User: My target is a type II toxin-antitoxin system toxin of the RelE/ParE family, from Segatella. How does the starting nanobody sit on it?

Target: MEVVWSDLALTQLDEVMDYVEEHFGLLTSQKVLHNILEKTDELAQYSTHGIYDARYTSWVSGQDMVIRHLLLAPNRVYYLIDGEQIVIMGIVHVKRSPQAVTSMIKRFLEEYDKNR

Nanobody: QLQLQESGPGLVKPSETLSLTCTVSGGSVSSDGYFWGWIRQPPGKGLEWIGDIYGLIFISYNPSLENRVTISVDTSKNQFSLKLSSVTAADTAVYYCARDEIDFITEEMTTVRGQGTLVTVSS

Modelled complex:
């Protein structure tokens, strides 16, 4: 399976990494980045490792499409499984409102379906 | 047994900076696996998450406040702090400091919260 990142997820990752670099320096920021990338890259082999999101999965357009998330505290990393592709949809703090997560997922799916 | 106590001025003038400190006893702000943060409850409204720091590394803020809020930790005093700049009457609330822990299997959050301190923004 292939792991790809949405533009939003890359932006959110950059925000996390900029914070860590500012407060703890480049080497610490690189270690945090490598851990996030390692855990998300493992999804290529272990795509069902994350927690199943039944509500968000009910919104997908394809019968075999599934939405899951990894808990990488303090964040959840939401991803879509679509055939042989895994798309990292976003990185969201565990305390973000359900409405904010819902809006992110809906916007992603609208754009994803348009560009398939 | 972990205890959290808020301290700081109860009255702040508009346009100034609200500053609160949380003193931790019965535990350490340096302990791994915890969120150390602030929530508030404006009069007649629900609780609003302000922000937190996880593992002394990851700071996150409520997007509605992020341009005005700073959370910091002083490990030598076992304290963490909130600064909220450019306050208005809308920032009048009961402010709570809190420690959260998330269960990696169930994702349930366990919270220890201070008693809260009222901060009024008024001329």
């Amino acid at each position: 399976m292939e792991v790809v990142w949405s533009d939003l997820a890359l932006t959110q990752l950059d925000e996390v990494m900029d914070y860590v670099e500012e407060h703890f320096g480049l080497l610490t920021s690189q270690k945090v980045l490598h851990n996030i990338l390692e855990k998300t890259d493992e999804l290529a082999q272990y795509s069902t490792h994350g927690i199943y999101d039944a509500r968000y999965t009910s919104w997908v357009s394809g019968q075999d499409m599934v939405i899951r998330h990894l808990l990488l505290a303090p964040n959840r990393v939401y991803y879509l499984i679509d055939g042989e592709q895994i798309v990292i949809m976003g990185i969201v703090h565990v305390k973000r409102s359900p409405q904010a997560v819902t809006s992110m997922i809906k916007r992603f799916l609208e754009e994803y379906d348009k560009n398939r | 047994q972990l205890q959290l106590q808020e301290s700081g001025p109860g009255l702040v003038k508009p346009s100034e900076t609200l500053s609160l400190t949380c003193t931790v006893s019965g535990g350490s702000v340096s302990s791994d696996g915890y969120f150390w943060g602030w929530i508030r409850q404006p009069p007649g409204k629900g609780l609003e998450w302000i922000g937190d720091i996880y593992g002394l590394i990851f700071i996150s803020y409520n997007p509605s406040l992020e341009n005005r809020v700073t959370i910091s930790v002083d490990t030598s005093k076992n304290q963490f702090s909130l600064k909220l700049s450019s306050v208005t009457a809308a920032d009048t609330a009961v402010y709570y400091c809190a420690r959260d822990e998330i269960d990696f299997i169930t994702e349930e959050m366990t919270t220890v919260r201070g008693q809260g301190t009222l901060v009024t923004v008024s001329s």

Advisor: All structures and binding effects here come from computer prediction, not laboratory measurement. Residues are numbered sequentially along each chain, without an antibody scheme.

The binder's CDR2 covers a largely hydrophobic helical patch: I57 meets target V20 and F24, F58 meets target V16, V20, V32 and P74, and I59 rests on target Y19. Binder Y54 lies against target A73 and P74. Binder F35, W49, S60, P63 and M109 gather around the target's H93 to R96 stretch, where binder D52 and D100 form salt bridges with K95. In CDR3, I102, F104 and E107 reach the target strand carrying L71.

User: With I57->L, does the binder still hold onto the target as well as before?

Advisor: Yes, it is predicted to hold about as well. Leucine keeps target F24 and trades V20 for T28, apparently an even exchange between similar hydrophobic side chains. The starting design remains the baseline, the design each round builds on.

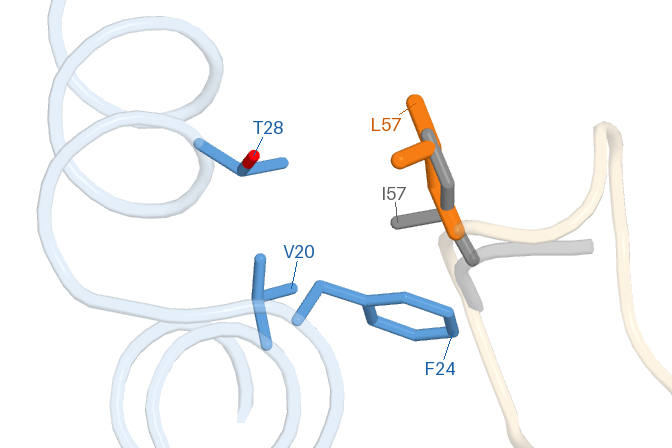
Binder I57->L beside target V20, F24 and T28, with the old side chain gray, the new one orange and target residues blue. These views use one predicted model apiece and draw its polar contacts as dashes; the text goes by what most predictions agree on, which may be fewer bonds.

User: Claim: I59->L makes a better binder than the baseline. Agree or disagree?

Advisor: Agree, it is predicted to bind better. Where isoleucine rests against target Y19, leucine makes a backbone hydrogen bond to it. That may outweigh the losses elsewhere: binder F35 and D52 let go of target H93, and binder F58 leaves target V16. L59 joins the baseline.

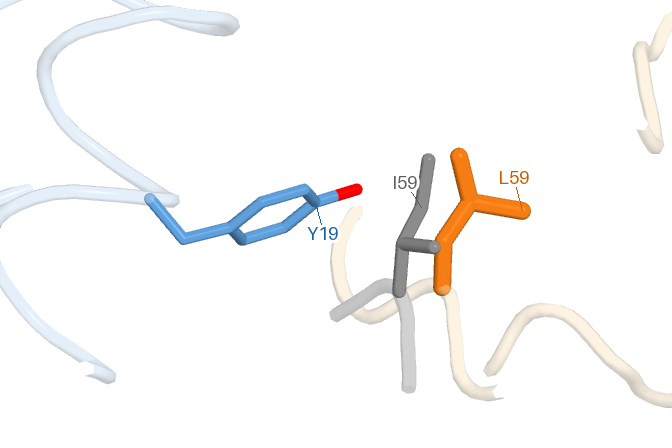
Binder I59->L beside target Y19.

User: Does D100->E improve affinity?

Advisor: No, predicted affinity is steady. This CDR3 position keeps its salt bridge to target K95, suggesting that either length of acidic side chain serves. The baseline keeps D100.

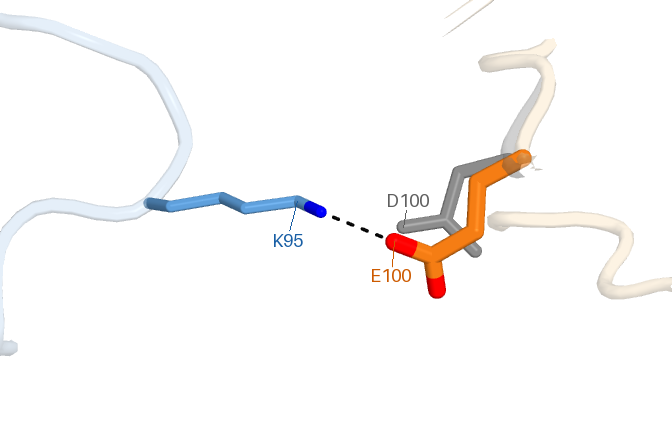
Binder D100->E beside target K95.

User: Sort F58->W + E107->D into a bin: stronger binder, weaker binder or no change.

Advisor: Weaker binder, by prediction. Tryptophan keeps the old ring's partners and adds target V16. Aspartate preserves the hydrogen bond to target H69 and the salt bridge to R76, but no longer nestles against H69 and L71. Its shorter reach may be the cost, though the bulkier ring could also contribute. Neither is kept.

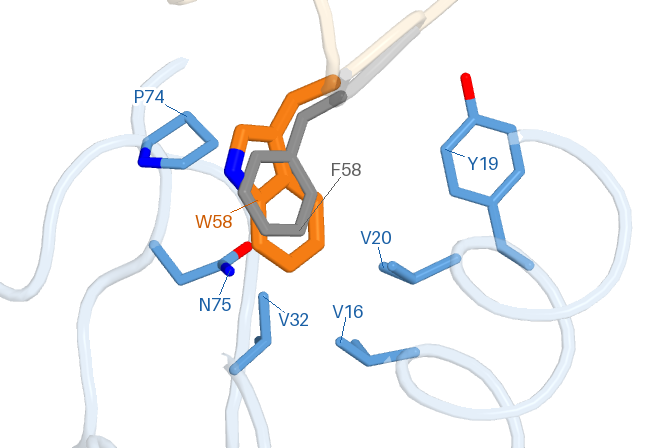
Binder F58->W among target V16, Y19, V20, V32, P74 and N75.

User: Briefly, how does Y54->R + F58->L change binding?

Advisor: It sharply erodes predicted binding. The original CDR2 rings cover target A73, P74, V20 and V32, while the variant cannot be placed reliably. Adding charge and shrinking a side chain plausibly suits this nonpolar surface poorly. The baseline stands.

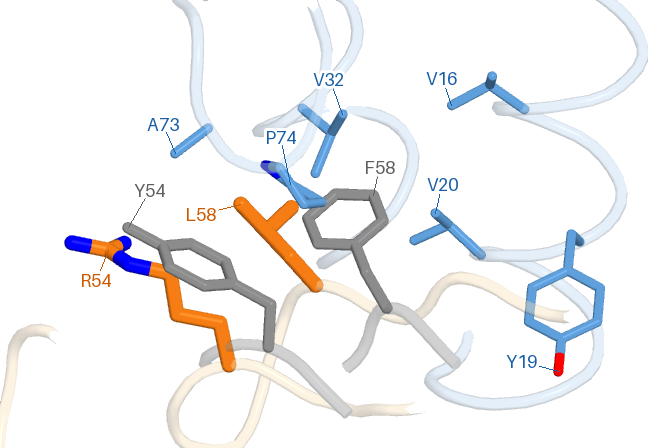
Binder Y54->R + F58->L near target V20, V32, A73 and P74.

User: Does F35->Y + I105->L hold on as well as the baseline?

Advisor: No, it is expected to hold far less well, and both are dropped. In CDR1, F35 sits against target P74, V94 and K95, while I105 in CDR3 only grazes target I51. No dependable binding arrangement emerges. The added hydroxyl may fit badly, but this round cannot separate the substitutions.

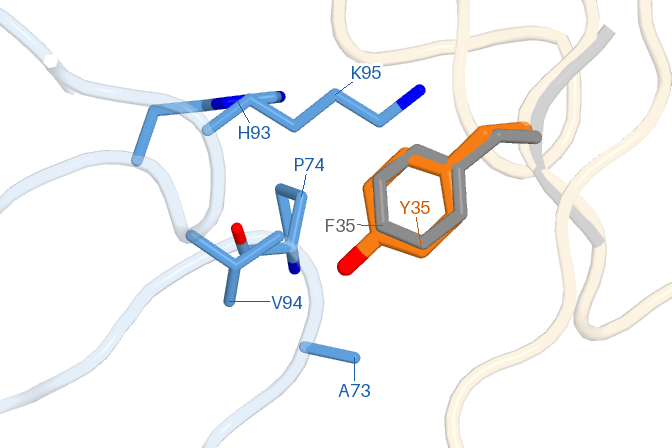
Binder F35->Y among target A73, P74, H93, V94 and K95.

User: Claim: S60->N + I102->V beats the baseline. Agree or disagree?

Advisor: Disagree; modelled binding is far worse. Asparagine in CDR2 keeps serine's contact with target H93 and adds a hydrogen bond, and binder F58 regains target V16. However, the smaller valine loses target V94, retaining only L71. Lost hydrophobic coverage or crowding at position 60 could be responsible. Neither carries forward.

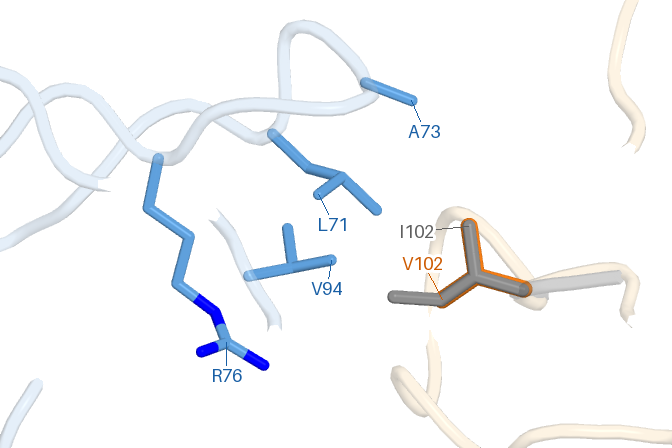
Binder I102->V near target L71, A73, R76 and V94.

User: Is affinity improved by F35->S + L59->K + F104->L?

Advisor: No, computed affinity drops steeply, with no trustworthy placement. Serine removes the ring lying against target P74, V94 and K95, a plausible cause. Lysine also puts charge near target Y19, while binder F104 by now only brushes target I51 and L71. The baseline is unchanged.

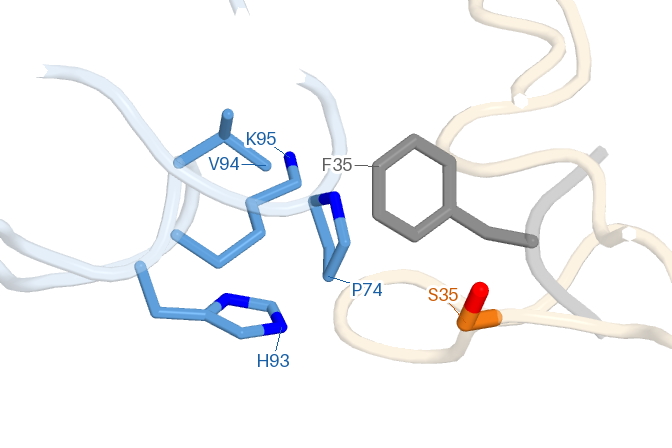
Binder F35->S beside target P74, H93, V94 and K95.

User: Stronger, weaker or no change: where does I105->M + E107->Y belong?

Advisor: Much weaker in the prediction, so it is set aside. Binder I105 is peripheral, but E107 lies against target I51 and L71, hydrogen-bonds to H69 and pairs with R76. Tyrosine lacks the charge for that pairing, which may explain the loss, although the new contacts are uncertain.

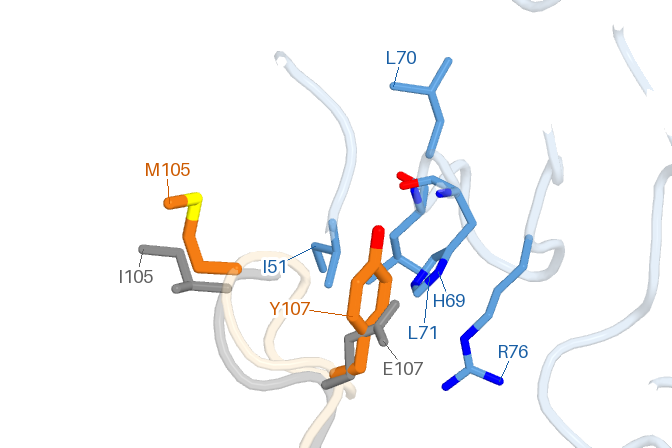
Binder I105->M + E107->Y, overlaid on the earlier design's pose, near target I51, H69, L71 and R76.

User: What does I57->K + F58->Y + L59->T do to binding?

Advisor: It greatly weakens modelled binding. In the baseline, this CDR2 stretch covers target V20, F24, V32 and P74 and hydrogen-bonds through its backbone to Y19. The variant has no convincing fit, perhaps because every substitution adds polarity against a greasy patch. None is kept.

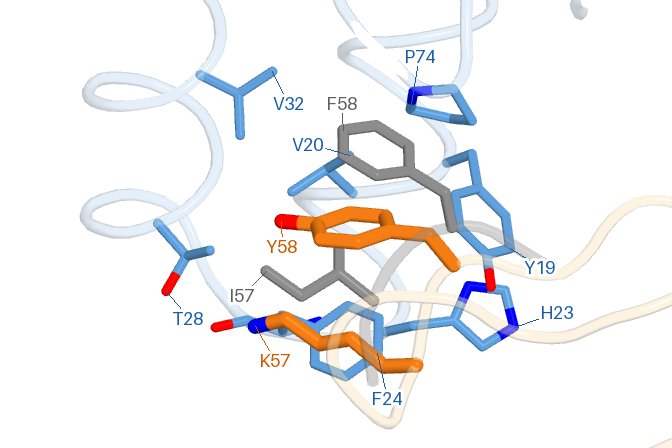
Binder I57->K + F58->Y, overlaid on the earlier design's pose, near target Y19, V20, F24, V32 and P74.

User: With S60->G + F104->E, does the binder hold on as well as before?

Advisor: Yes, and it is predicted to hold even better. Glycine loosens serine's contact with target H93, and glutamate only skims target L71, replacing an already marginal ring. Elsewhere, binder F35 regains target H93, binder D52 recovers its hydrogen bond to it, and binder D100 settles against target K95. These gains may outweigh binder I57 losing its backbone bond to target Y19. Both substitutions enter the baseline.

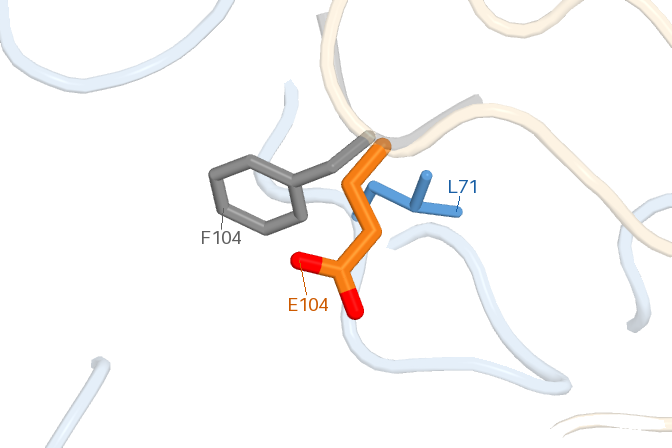
Binder F104->E beside target L71.

User: Claim: G55->D + I57->L + Y61->H binds better than this baseline. Agree or disagree?

Advisor: Agree, computed binding is better, and all three CDR2 substitutions carry forward. Positions 55 and 61 have no consistent target contact before or after, and leucine keeps target F24 while losing V20. The contacts do not explain the gain.

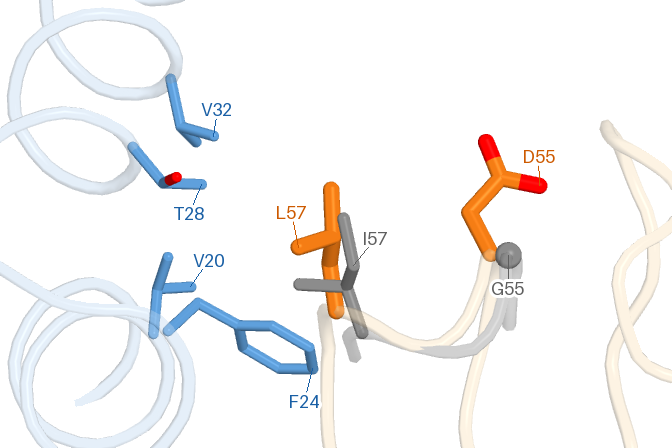
Binder G55->D + I57->L with target V20, F24, T28 and V32.

User: Does E107->H raise affinity?

Advisor: No, predicted affinity falls sharply. Histidine still touches target I51 and L71 but loses the hydrogen bond to H69 and the salt bridge to R76. As a lone substitution, it suggests that those polar links matter greatly. E107 stays.

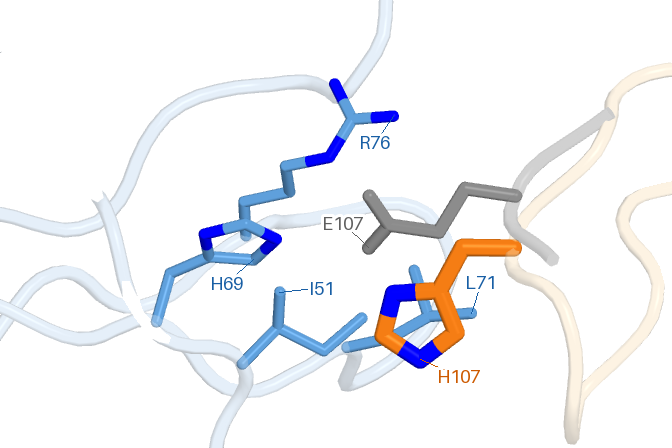
Binder E107->H among target I51, H69, L71 and R76.

User: Which bin fits D52->S + I102->W: stronger, weaker or no change?

Advisor: Far weaker, as modelled, with no reliable bound arrangement. Binder D52 bonds to target H93 and K95, and serine cannot supply its charge. Tryptophan may also be too bulky where isoleucine fits against target L71 and V94. Both are discarded.

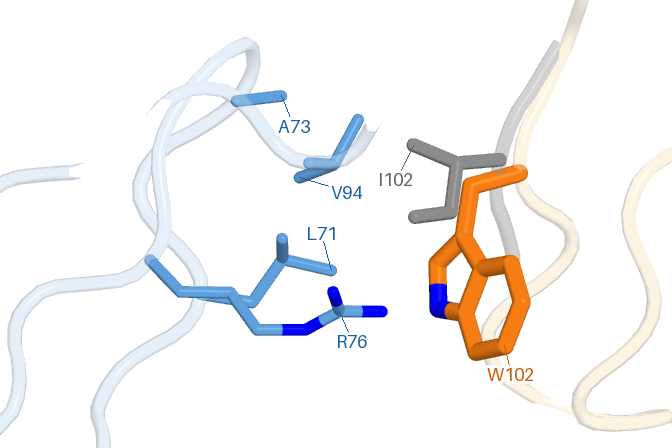
Binder I102->W, overlaid on the earlier design's pose, near target L71, A73, R76 and V94.

User: How does F35->Y + F58->V + I102->L affect binding?

Advisor: It severely erodes expected binding, so the baseline holds. The original side chains fit against target H93 and V94, the helical patch, and L71. The variant's placement is unresolved, but reshaping all these contacts together may spoil the fit.

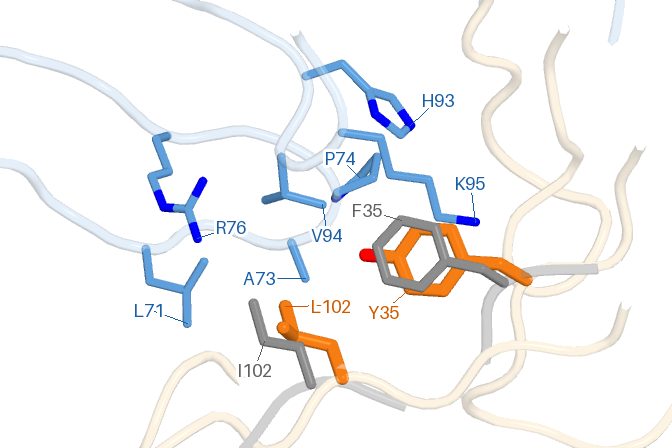
Binder F35->Y + I102->L near target L71, P74, H93, V94 and K95.

User: Does D52->E + Y54->V + F58->L keep the baseline's grip?

Advisor: No, its predicted grip is far weaker, and its contacts cannot be assigned. The longer acid may misalign with target H93 and K95, while the smaller side chains may cover less of target A73, P74 and the helical patch. None is adopted.

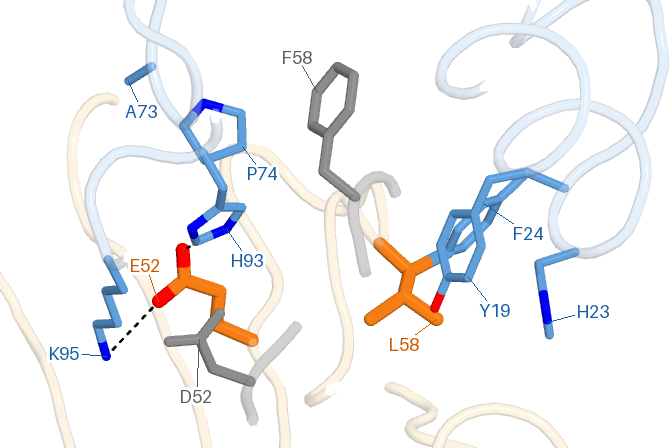
Binder D52->E + F58->L with target Y19, F24, P74, H93 and K95.

User: Which design is best overall?

Advisor: The one carrying G55->D + I57->L + I59->L + S60->G + Y61->H + F104->E. It is predicted to bind far better than the start, with a confidently modelled interface.

Final design: QLQLQESGPGLVKPSETLSLTCTVSGGSVSSDGYFWGWIRQPPGKGLEWIGDIYDLLFLGHNPSLENRVTISVDTSKNQFSLKLSSVTAADTAVYYCARDEIDEITEEMTTVRGQGTLVTVSS

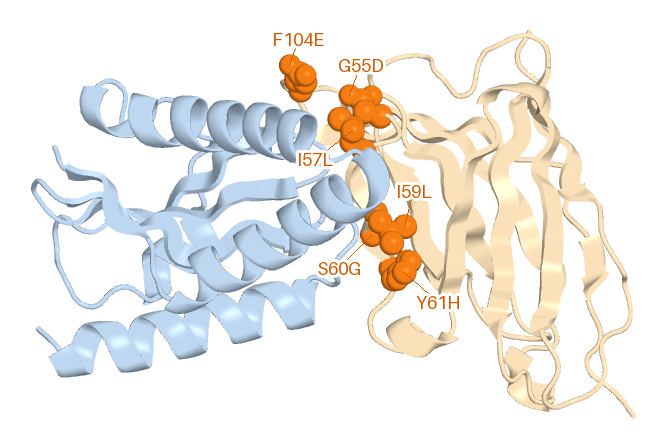
The final complex, with the target pale blue, the binder pale orange and side chains that differ from the start as orange spheres.

User: What does this target want from a binder?

Advisor: The predictions favor hydrophobic coverage alongside well-placed acids. The clearest case is binder E107, whose acid engages target H69 and R76. They also favor keeping binder D52 at target H93 and K95, with either D or E at binder position 100 for K95.

For the nonpolar surfaces, the favored design has aromatic rings at 35, 54 and 58 around target P74, with F58 extending to target V16, V20 and V32. It has isoleucine at 102 against target L71 and V94, and leucine at 59 against target Y19. Either I or L suits binder position 57, beside target F24. Binder W49, P63 and M109 also make contact but are untested.

The predictions argue against removing the charge at 107, making 57 to 59 polar, or altering the three rings, D52 or I102, though all but the first rest on combined substitutions. There appears to be more freedom at binder positions 55, 60, 61 and 104, where the favored residues make little or no contact.